The target is the type 4 pilus major pilin of Klebsiella.

Target sequence: MAASSFTISYSDVPNSVCIKLISAVESSFYNIYVSNQKGINGSGESAGKNYGTVVKQNGAGTDITLMTSTCNSGGQNNRIVFLAL

Starting nanobody, numbered sequentially: QVQLQESGGGLVQAGGSLRLSCATSTHISSLAFVAWFRQAPGKEREFVAVLMVLLEFTDYANSVKNRFTISRDNAKNTVYLQMNSLKPEDTAVYYCAARRKSRDRGERPNRVNWGQGTQVTVSS

The two are predicted to dock like this:
Amino acid sequence: MAASSFTISYSDVPNSVCIKLISAVESSFYNIYVSNQKGINGSGESAGKNYGTVVKQNGAGTDITLMTSTCNSGGQNNRIVFLAL
Amino acid sequence: QVQLQESGGGLVQAGGSLRLSCATSTHISSLAFVAWFRQAPGKEREFVAVLMVLLEFTDYANSVKNRFTISRDNAKNTVYLQMNSLKPEDTAVYYCAARRKSRDRGERPNRVNWGQGTQVTVSS
Repeated sequence: MAASSFTISYSDVPNSVCIKLISAVESSFYNIYVSNQKGINGSGESAGKNYGTVVKQNGAGTDITLMTSTCNSGGQNNRIVFLAL
Repeated sequence: QVQLQESGGGLVQAGGSLRLSCATSTHISSLAFVAWFRQAPGKEREFVAVLMVLLEFTDYANSVKNRFTISRDNAKNTVYLQMNSLKPEDTAVYYCAARRKSRDRGERPNRVNWGQGTQVTVSS
């Protein structure tokens, strides 16, 4: 079952796009993370790694206040990670 | 539940090409994503490629970048993996994986659905 989960990663996302992008697809993913750190790119990573601020957790609704503040603090360098289970 | 069936695997010489198909039981537009994974004997299943349907975003594992291309045919409810410049290390069972998109905020997403796999063997 661990091999059935994986991430999809977008890098270099401006704050104006970050909120819109997450909002468009958030209901389809189990966890969503936002980071302002330039780091490992690419999809296909496993669950359990530190991908940044958890704005959606365990299939629950997205924390809109946290998403907004986190996307804004990332400027033009947001990395968004979507976890599929 | 989305049902998935892979096809198109086979034996091919190194440097050759194959196109894998992932037939889905529903319209591609109803899916959140479609992905390809592979598993070689004695190894863990590893990510190959993904298509996020709504965003029309694709991404690939570094080991297959510029050699493999994921694509879709909406009329046939089929997602493809075009594999070019094949190498012996590409030998594996290839699986497609997908999940329906969720419409309602707060709805818990369903699990990823997996096909049964298709064998690709690349000889040197």

All structures and binding outcomes here are computed, not measured.

## Variant 1

In the binder's CDR2, Val50 packs against target Ile8, and Leu55 against target Tyr10, Leu21 and Val25. Is Val50Trp/Leu55Glu expected to keep, gain or lose binding?

Result: Likely to lose it heavily. No reliable complex emerges. Tryptophan may be too bulky, and glutamate may bury a charge among hydrophobic residues.

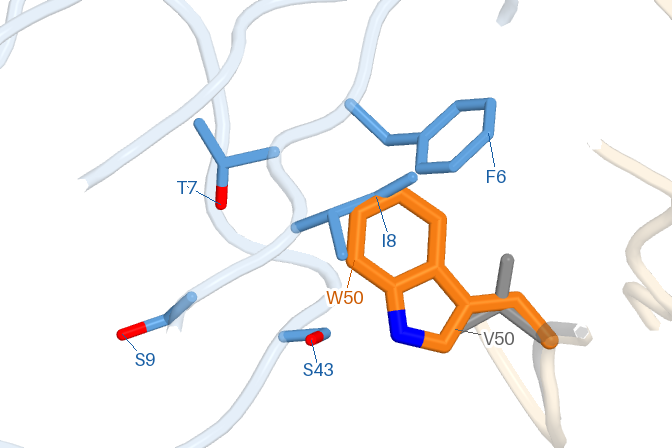
Val50Trp, overlaid on the earlier pose near target Phe6 and Ile8, with the old side chain gray, the new orange and target residues blue. These views use one predicted model apiece and draw its polar contacts as dashes; a bond that most other predictions lack is treated as absent in the text.

## Variant 2

In CDR3, binder Arg99 hydrogen-bonds to target Ser28, and binder Ser102 to target Ser27 and Ser28. Does Arg99Ile/Ser102Arg improve the binder?

Result: It appears not; predicted binding worsens sharply. The placement becomes uncertain, perhaps because arginine crowds the loop's close approach.

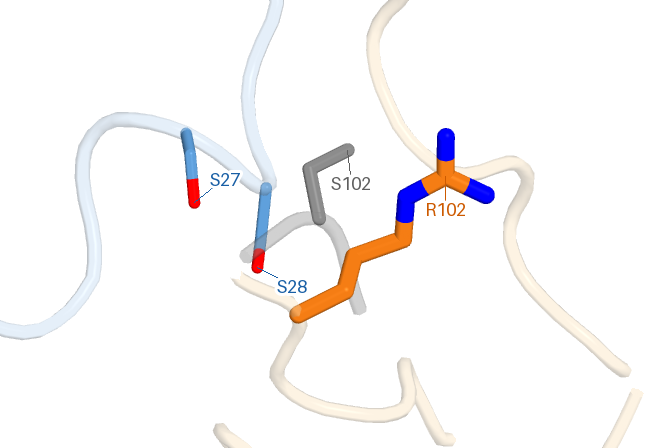
Ser102Arg beside target Ser27 and Ser28.

## Variant 3

Binder Asp59 hydrogen-bonds to target Ser43, while binder Glu107 grazes target Ser27 and Gly59. Does Asp59Leu/Glu107Asp tend to improve or spoil binding?

Result: It is predicted to spoil it badly. No dependable pose remains, possibly because leucine's side chain cannot hydrogen-bond.

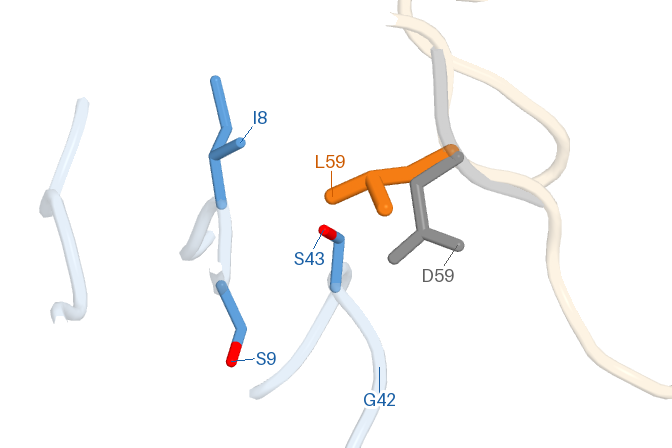
Asp59Leu, overlaid on the earlier pose near target Gly42 and Ser43.

## Variant 4

Binder Met52 lies against target Ile8, Phe29 and Phe82, and binder Pro109 against target Ser28, Phe29 and Tyr30. Would Met52Trp/Pro109Val be preferred over the best design so far?

Result: No, predicted binding is far weaker. Docking is uncertain; rigid tryptophan may not fit where flexible methionine does.

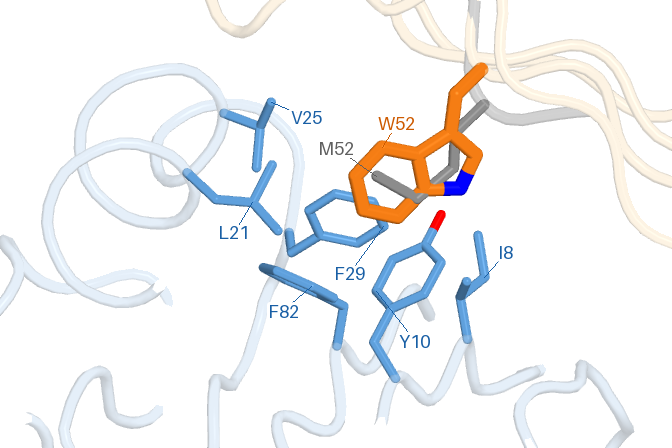
Met52Trp among target Ile8, Phe29 and Phe82.

## Variant 5

Binder Val50 and Phe57 both contact target Ile8, and the phenylalanine also meets target Tyr10. Should Val50Ile/Phe57Tyr keep, gain or lose binding?

Result: A large loss is predicted. No convincing complex forms. Each mutation adds little bulk, so the fit may be tight at one site.

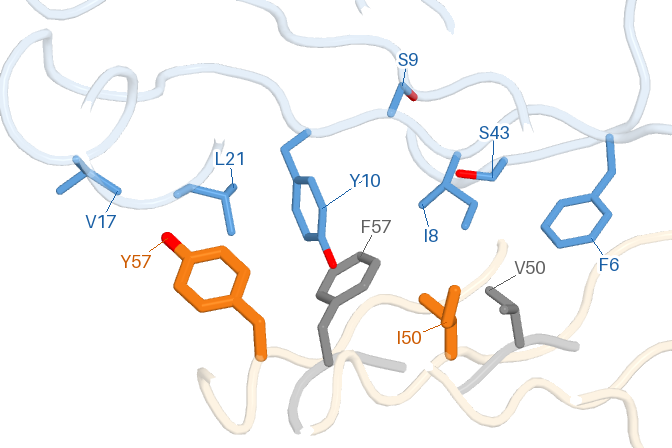
Val50Ile/Phe57Tyr near target Phe6, Ile8 and Tyr10.

## Variant 6

Binder Leu54 rests on target Ala24, and binder Leu55 on target Tyr10, Leu21 and Val25. Is Leu54Glu/Leu55His an improvement?

Result: Apparently not; modelled binding falls steeply. The pose is unresolved, and polar side chains probably suit this hydrophobic helix face poorly.

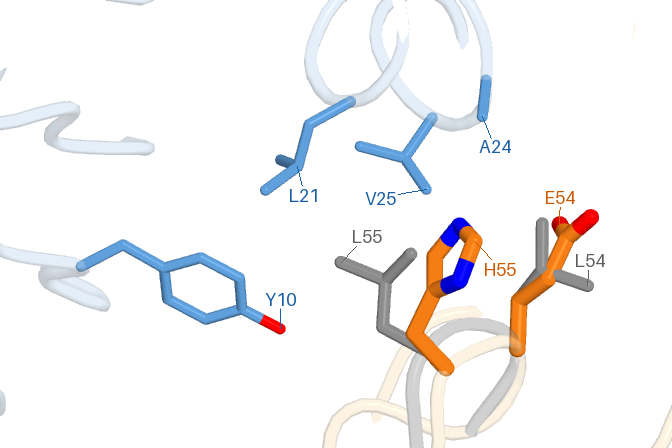
Leu54Glu/Leu55His, overlaid on the earlier pose near target Leu21, Ala24 and Val25.

## Variant 7

Binder Ser102 hydrogen-bonds to target Ser27 and Ser28, while binder Asp104 brushes target Ser27. Does Ser102Gly/Asp104Tyr help or harm binding?

Result: It is predicted to help, and both mutations carry forward. Binder Gly102 keeps the backbone hydrogen bonds, while Tyr104 only skims the target. At target Glu26, a backbone hydrogen bond from binder Gly106 replaces a salt bridge from binder Arg105. Glycine may let the loop settle better, though neither mutation is tested alone.

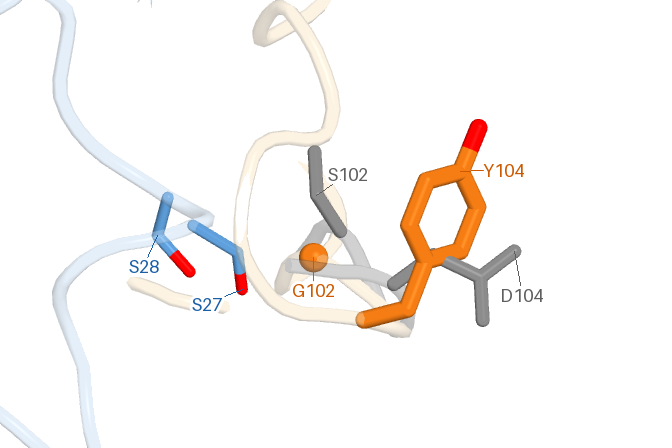
Ser102Gly/Asp104Tyr beside target Ser27 and Ser28.

## Variant 8

Binder Leu54 now grazes target Ala24 and Val25, binder Phe57 covers target Ile8, Ser9 and Tyr10, and binder Val112 shares a backbone hydrogen bond with target Leu85. Would Leu54Ile/Phe57Tyr/Val112Leu be preferred?

Result: Yes, it is predicted to bind better, and all three are kept. In a shifted pose, binder Ile54 packs on target Val25, and binder Tyr57 hydrogen-bonds to target Ser9's backbone. Binder Leu112 loses its hydrogen bond but joins binder Phe47 and Val50 on target Phe6, plausibly improving hydrophobic burial. Since tyrosine is tolerated here, suspicion in variant 5 falls on Val50Ile.

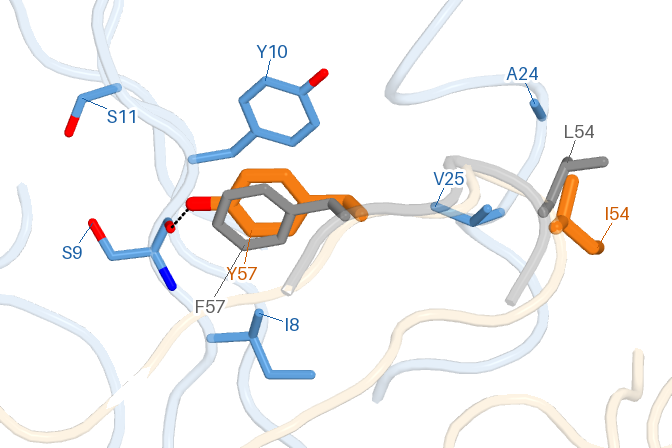
Leu54Ile/Phe57Tyr near target Ser9, Tyr10 and Val25.

## Variant 9

Binder Asp59 hydrogen-bonds to target Ser43, binder Pro109 touches target Leu85, and binder Leu112 touches target Phe6 and Leu85. What should Asp59Gln/Pro109Ile/Leu112Asn do to binding?

Result: Likely to weaken it greatly. The pose moves, and binder Asn112 hydrogen-bonds to target Ser4 and Ala84 while binder Ile109 reaches target Tyr30. However, binder Gln59 leaves target Ser43, and binder Leu55 loses target Tyr10 and Val25. These losses seem to outweigh the gains.

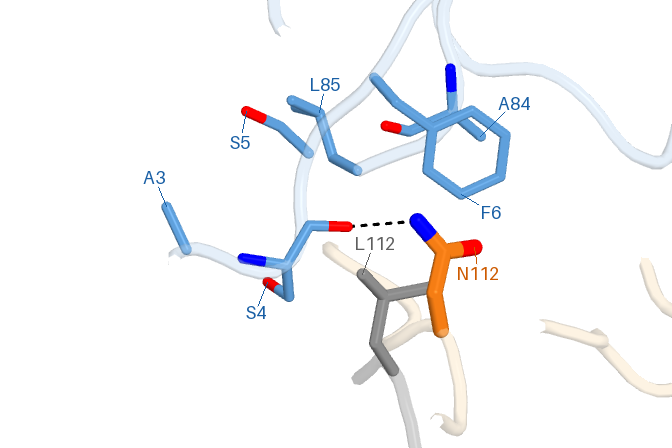
Leu112Asn near target Ser4, Phe6 and Ala84.

## Variant 10

Binder Lys101 hardly reaches target Ser28, and binder Pro109 rests on target Leu85. Is the binder improved by Lys101Phe/Pro109Ser?

Result: It appears not; predicted binding is about the same, and neither mutation is kept. Binder Phe101 only skims the target helix and Ser109 makes no lasting contact, suggesting both positions are peripheral.

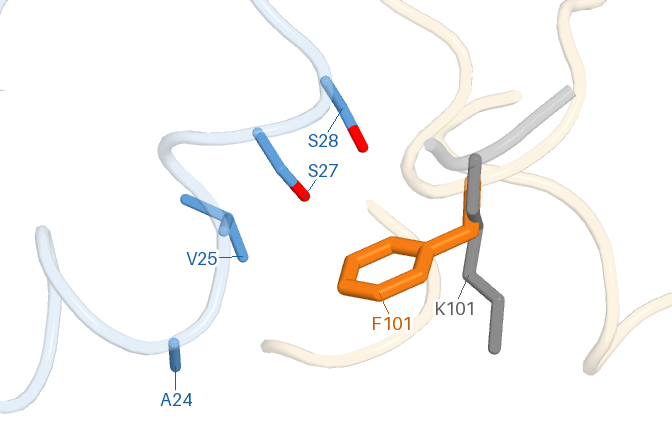
Lys101Phe near target Ala24, Val25, Ser27 and Ser28.

## Variant 11

Binder Phe33, in CDR1, contacts target Phe6, Ile8, Phe29 and Ala84, while binder Arg99 hydrogen-bonds to the backbone of target Ser28 and Leu85. Does Phe33Val/Arg99Leu improve or spoil binding?

Result: It is predicted to improve it, and both carry forward. Binder Val33 retains target Ile8 and Phe29, and binder Leu99 packs on target Ser28 and Phe29. Hydrogen bonds form from binder Asn110 to target Ser28 and binder Leu112 to target Leu85. The smaller, nonpolar pair may fit better around target Phe29.

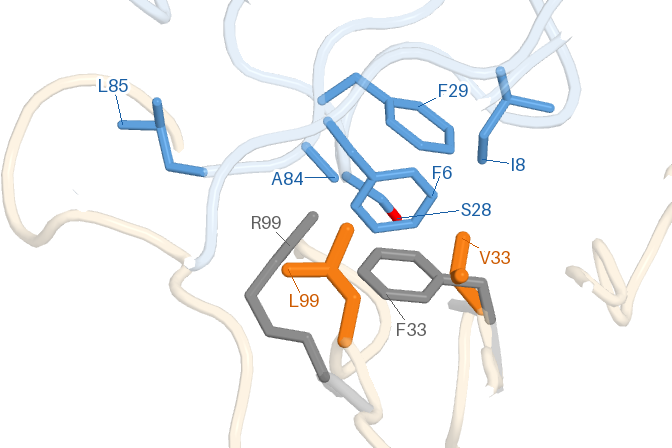
Phe33Val/Arg99Leu near target Ile8, Ser28 and Phe29.

## Variant 12

Binder Ala35 touches target Phe6, binder Tyr57 lies along target Ile8, Ser9 and Tyr10, and binder Gly102 hydrogen-bonds to target Ser27 and Ser28. Would Ala35Lys/Tyr57Arg/Gly102Arg be preferred?

Result: No, the best design so far is predicted to bind far better. The variant finds no credible pose; long, charged side chains probably disrupt these close contacts.

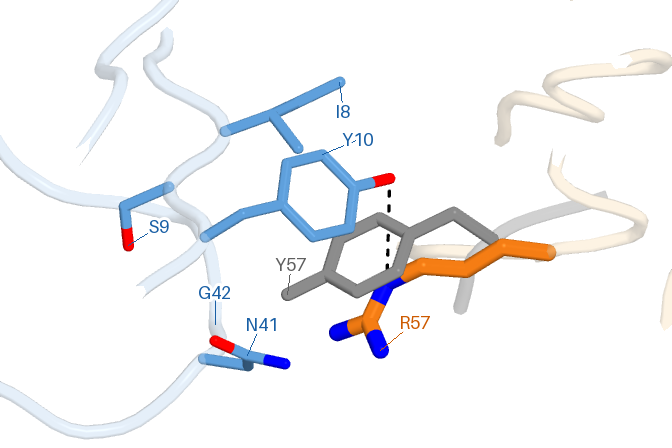
Tyr57Arg beside target Ile8, Ser9 and Tyr10.

## Variant 13

Binder Asp59 hydrogen-bonds to target Ser43, and binder Gly102 to target Ser27 and Ser28. Is Asp59Asn/Gly102Arg expected to keep, gain or lose binding?

Result: Likely to lose much of it. Binder Asn59 switches to target Ser9 and Asn41, and binder Arg102 approaches target Lys56, which may repel it. The pose shifts, taking binder Ala35, Phe47 and Val50 off target Phe6.

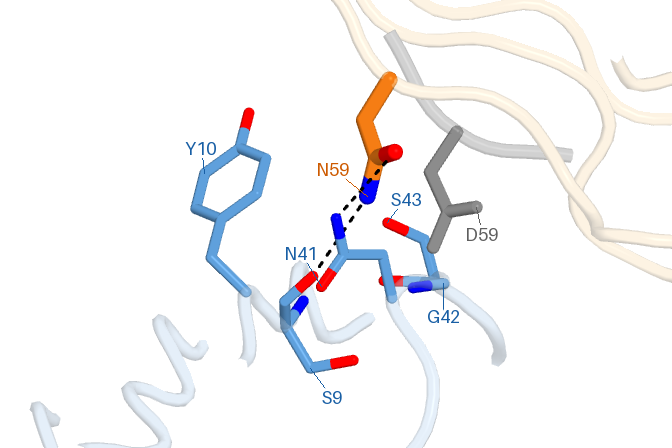
Asp59Asn near target Ser9, Asn41 and Ser43.

## Variant 14

Binder Val50 packs against target Phe6 and Ile8, and binder Leu99 against target Ser28 and Phe29. Does Val50Phe/Leu99Gln improve the binder?

Result: It appears not; predicted binding is much worse. In an altered pose, binder Phe50 and Phe47 lose target Phe6, and binder Gln99 loses target Phe29. The larger ring may push the surfaces apart, and glutamine may suit the hydrophobic patch poorly.

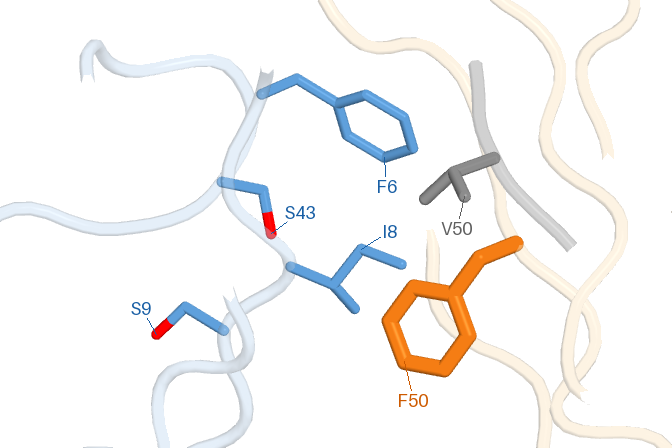
Val50Phe near target Phe6 and Ile8.

## Variant 15

Binder Val33 contacts target Ile8 and Phe29, binder Val50 target Phe6 and Ile8, and binder Gly102 target Ser27 and Ser28. Does Val33Ile/Val50Ile/Gly102Ser help or harm binding?

Result: It is predicted to harm it severely. No trustworthy pose emerges. The starting design accommodates serine at 102 and a larger residue at 33, so Val50Ile is again the suspect.

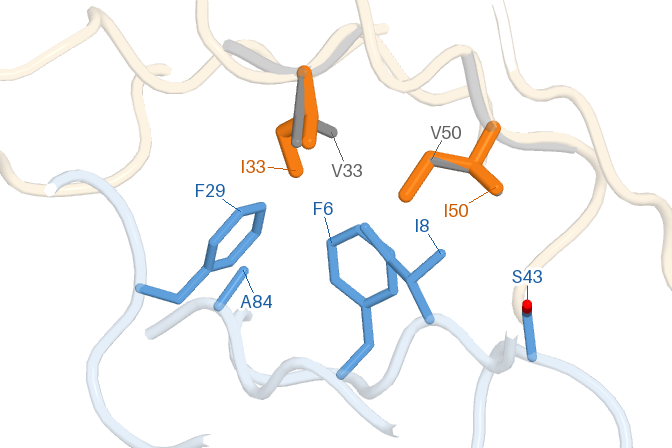
Val33Ile/Val50Ile, overlaid on the earlier pose near target Phe6, Ile8 and Phe29.

## Variant 16

Binder Leu99 packs on target Ser28 and Phe29, binder Lys101 grazes target Ser28, and binder Arg105 has no stable contact. Would Leu99Tyr/Lys101Asp/Arg105Tyr be preferred?

Result: No, predicted binding is far weaker. Binder Tyr99 and Asp101 both hydrogen-bond to target Ser28, while binder Tyr105 stays unengaged. Elsewhere, binder Asp59 loses target Ser43 and binder Tyr57 stops packing on target Ser9, which may explain the drop.

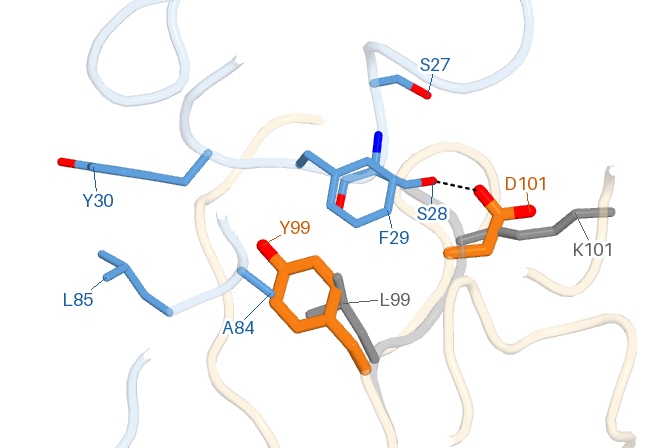
Leu99Tyr/Lys101Asp near target Ser28 and Phe29.

## What the predictions favor

The best design overall is variant 11, predicted to bind far better than the start through a confidently modelled interface. It carries Phe33Val/Leu54Ile/Phe57Tyr/Arg99Leu/Ser102Gly/Asp104Tyr/Val112Leu.

Final sequence: QVQLQESGGGLVQAGGSLRLSCATSTHISSLAVVAWFRQAPGKEREFVAVLMVILEYTDYANSVKNRFTISRDNAKNTVYLQMNSLKPEDTAVYYCAALRKGRYRGERPNRLNWGQGTQVTVSS

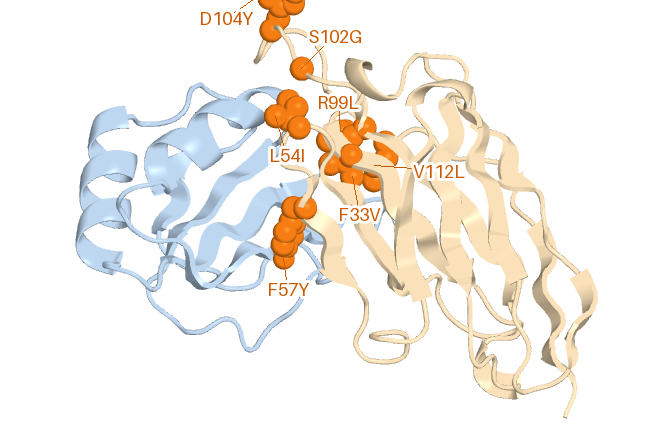
The final complex, with the target pale blue, the binder pale orange and mutated side chains as orange spheres.

The predictions favor snug hydrophobic cover of target Phe6, Ile8 and Phe29: compact binder Val33, Ala35 and Val50, flexible Met52, and Phe37, Phe47, Leu99 and Leu112 around them. The target helix at Leu21 and Val25 suits aliphatic residues at binder positions 54 and 55.

The favored polar contacts join binder Tyr57 to target Ser9, binder Asp59 to target Ser43, binder Gly102 and Asn110 to the target's Ser27–Ser28 region, and binder Leu112's backbone to target Leu85.

The predictions disfavor enlarging binder Val50 or Met52, replacing Asp59, placing arginine at 102, and putting polar or charged side chains on the hydrophobic patches. Every mutation was tried in combination, so these preferences are inferences.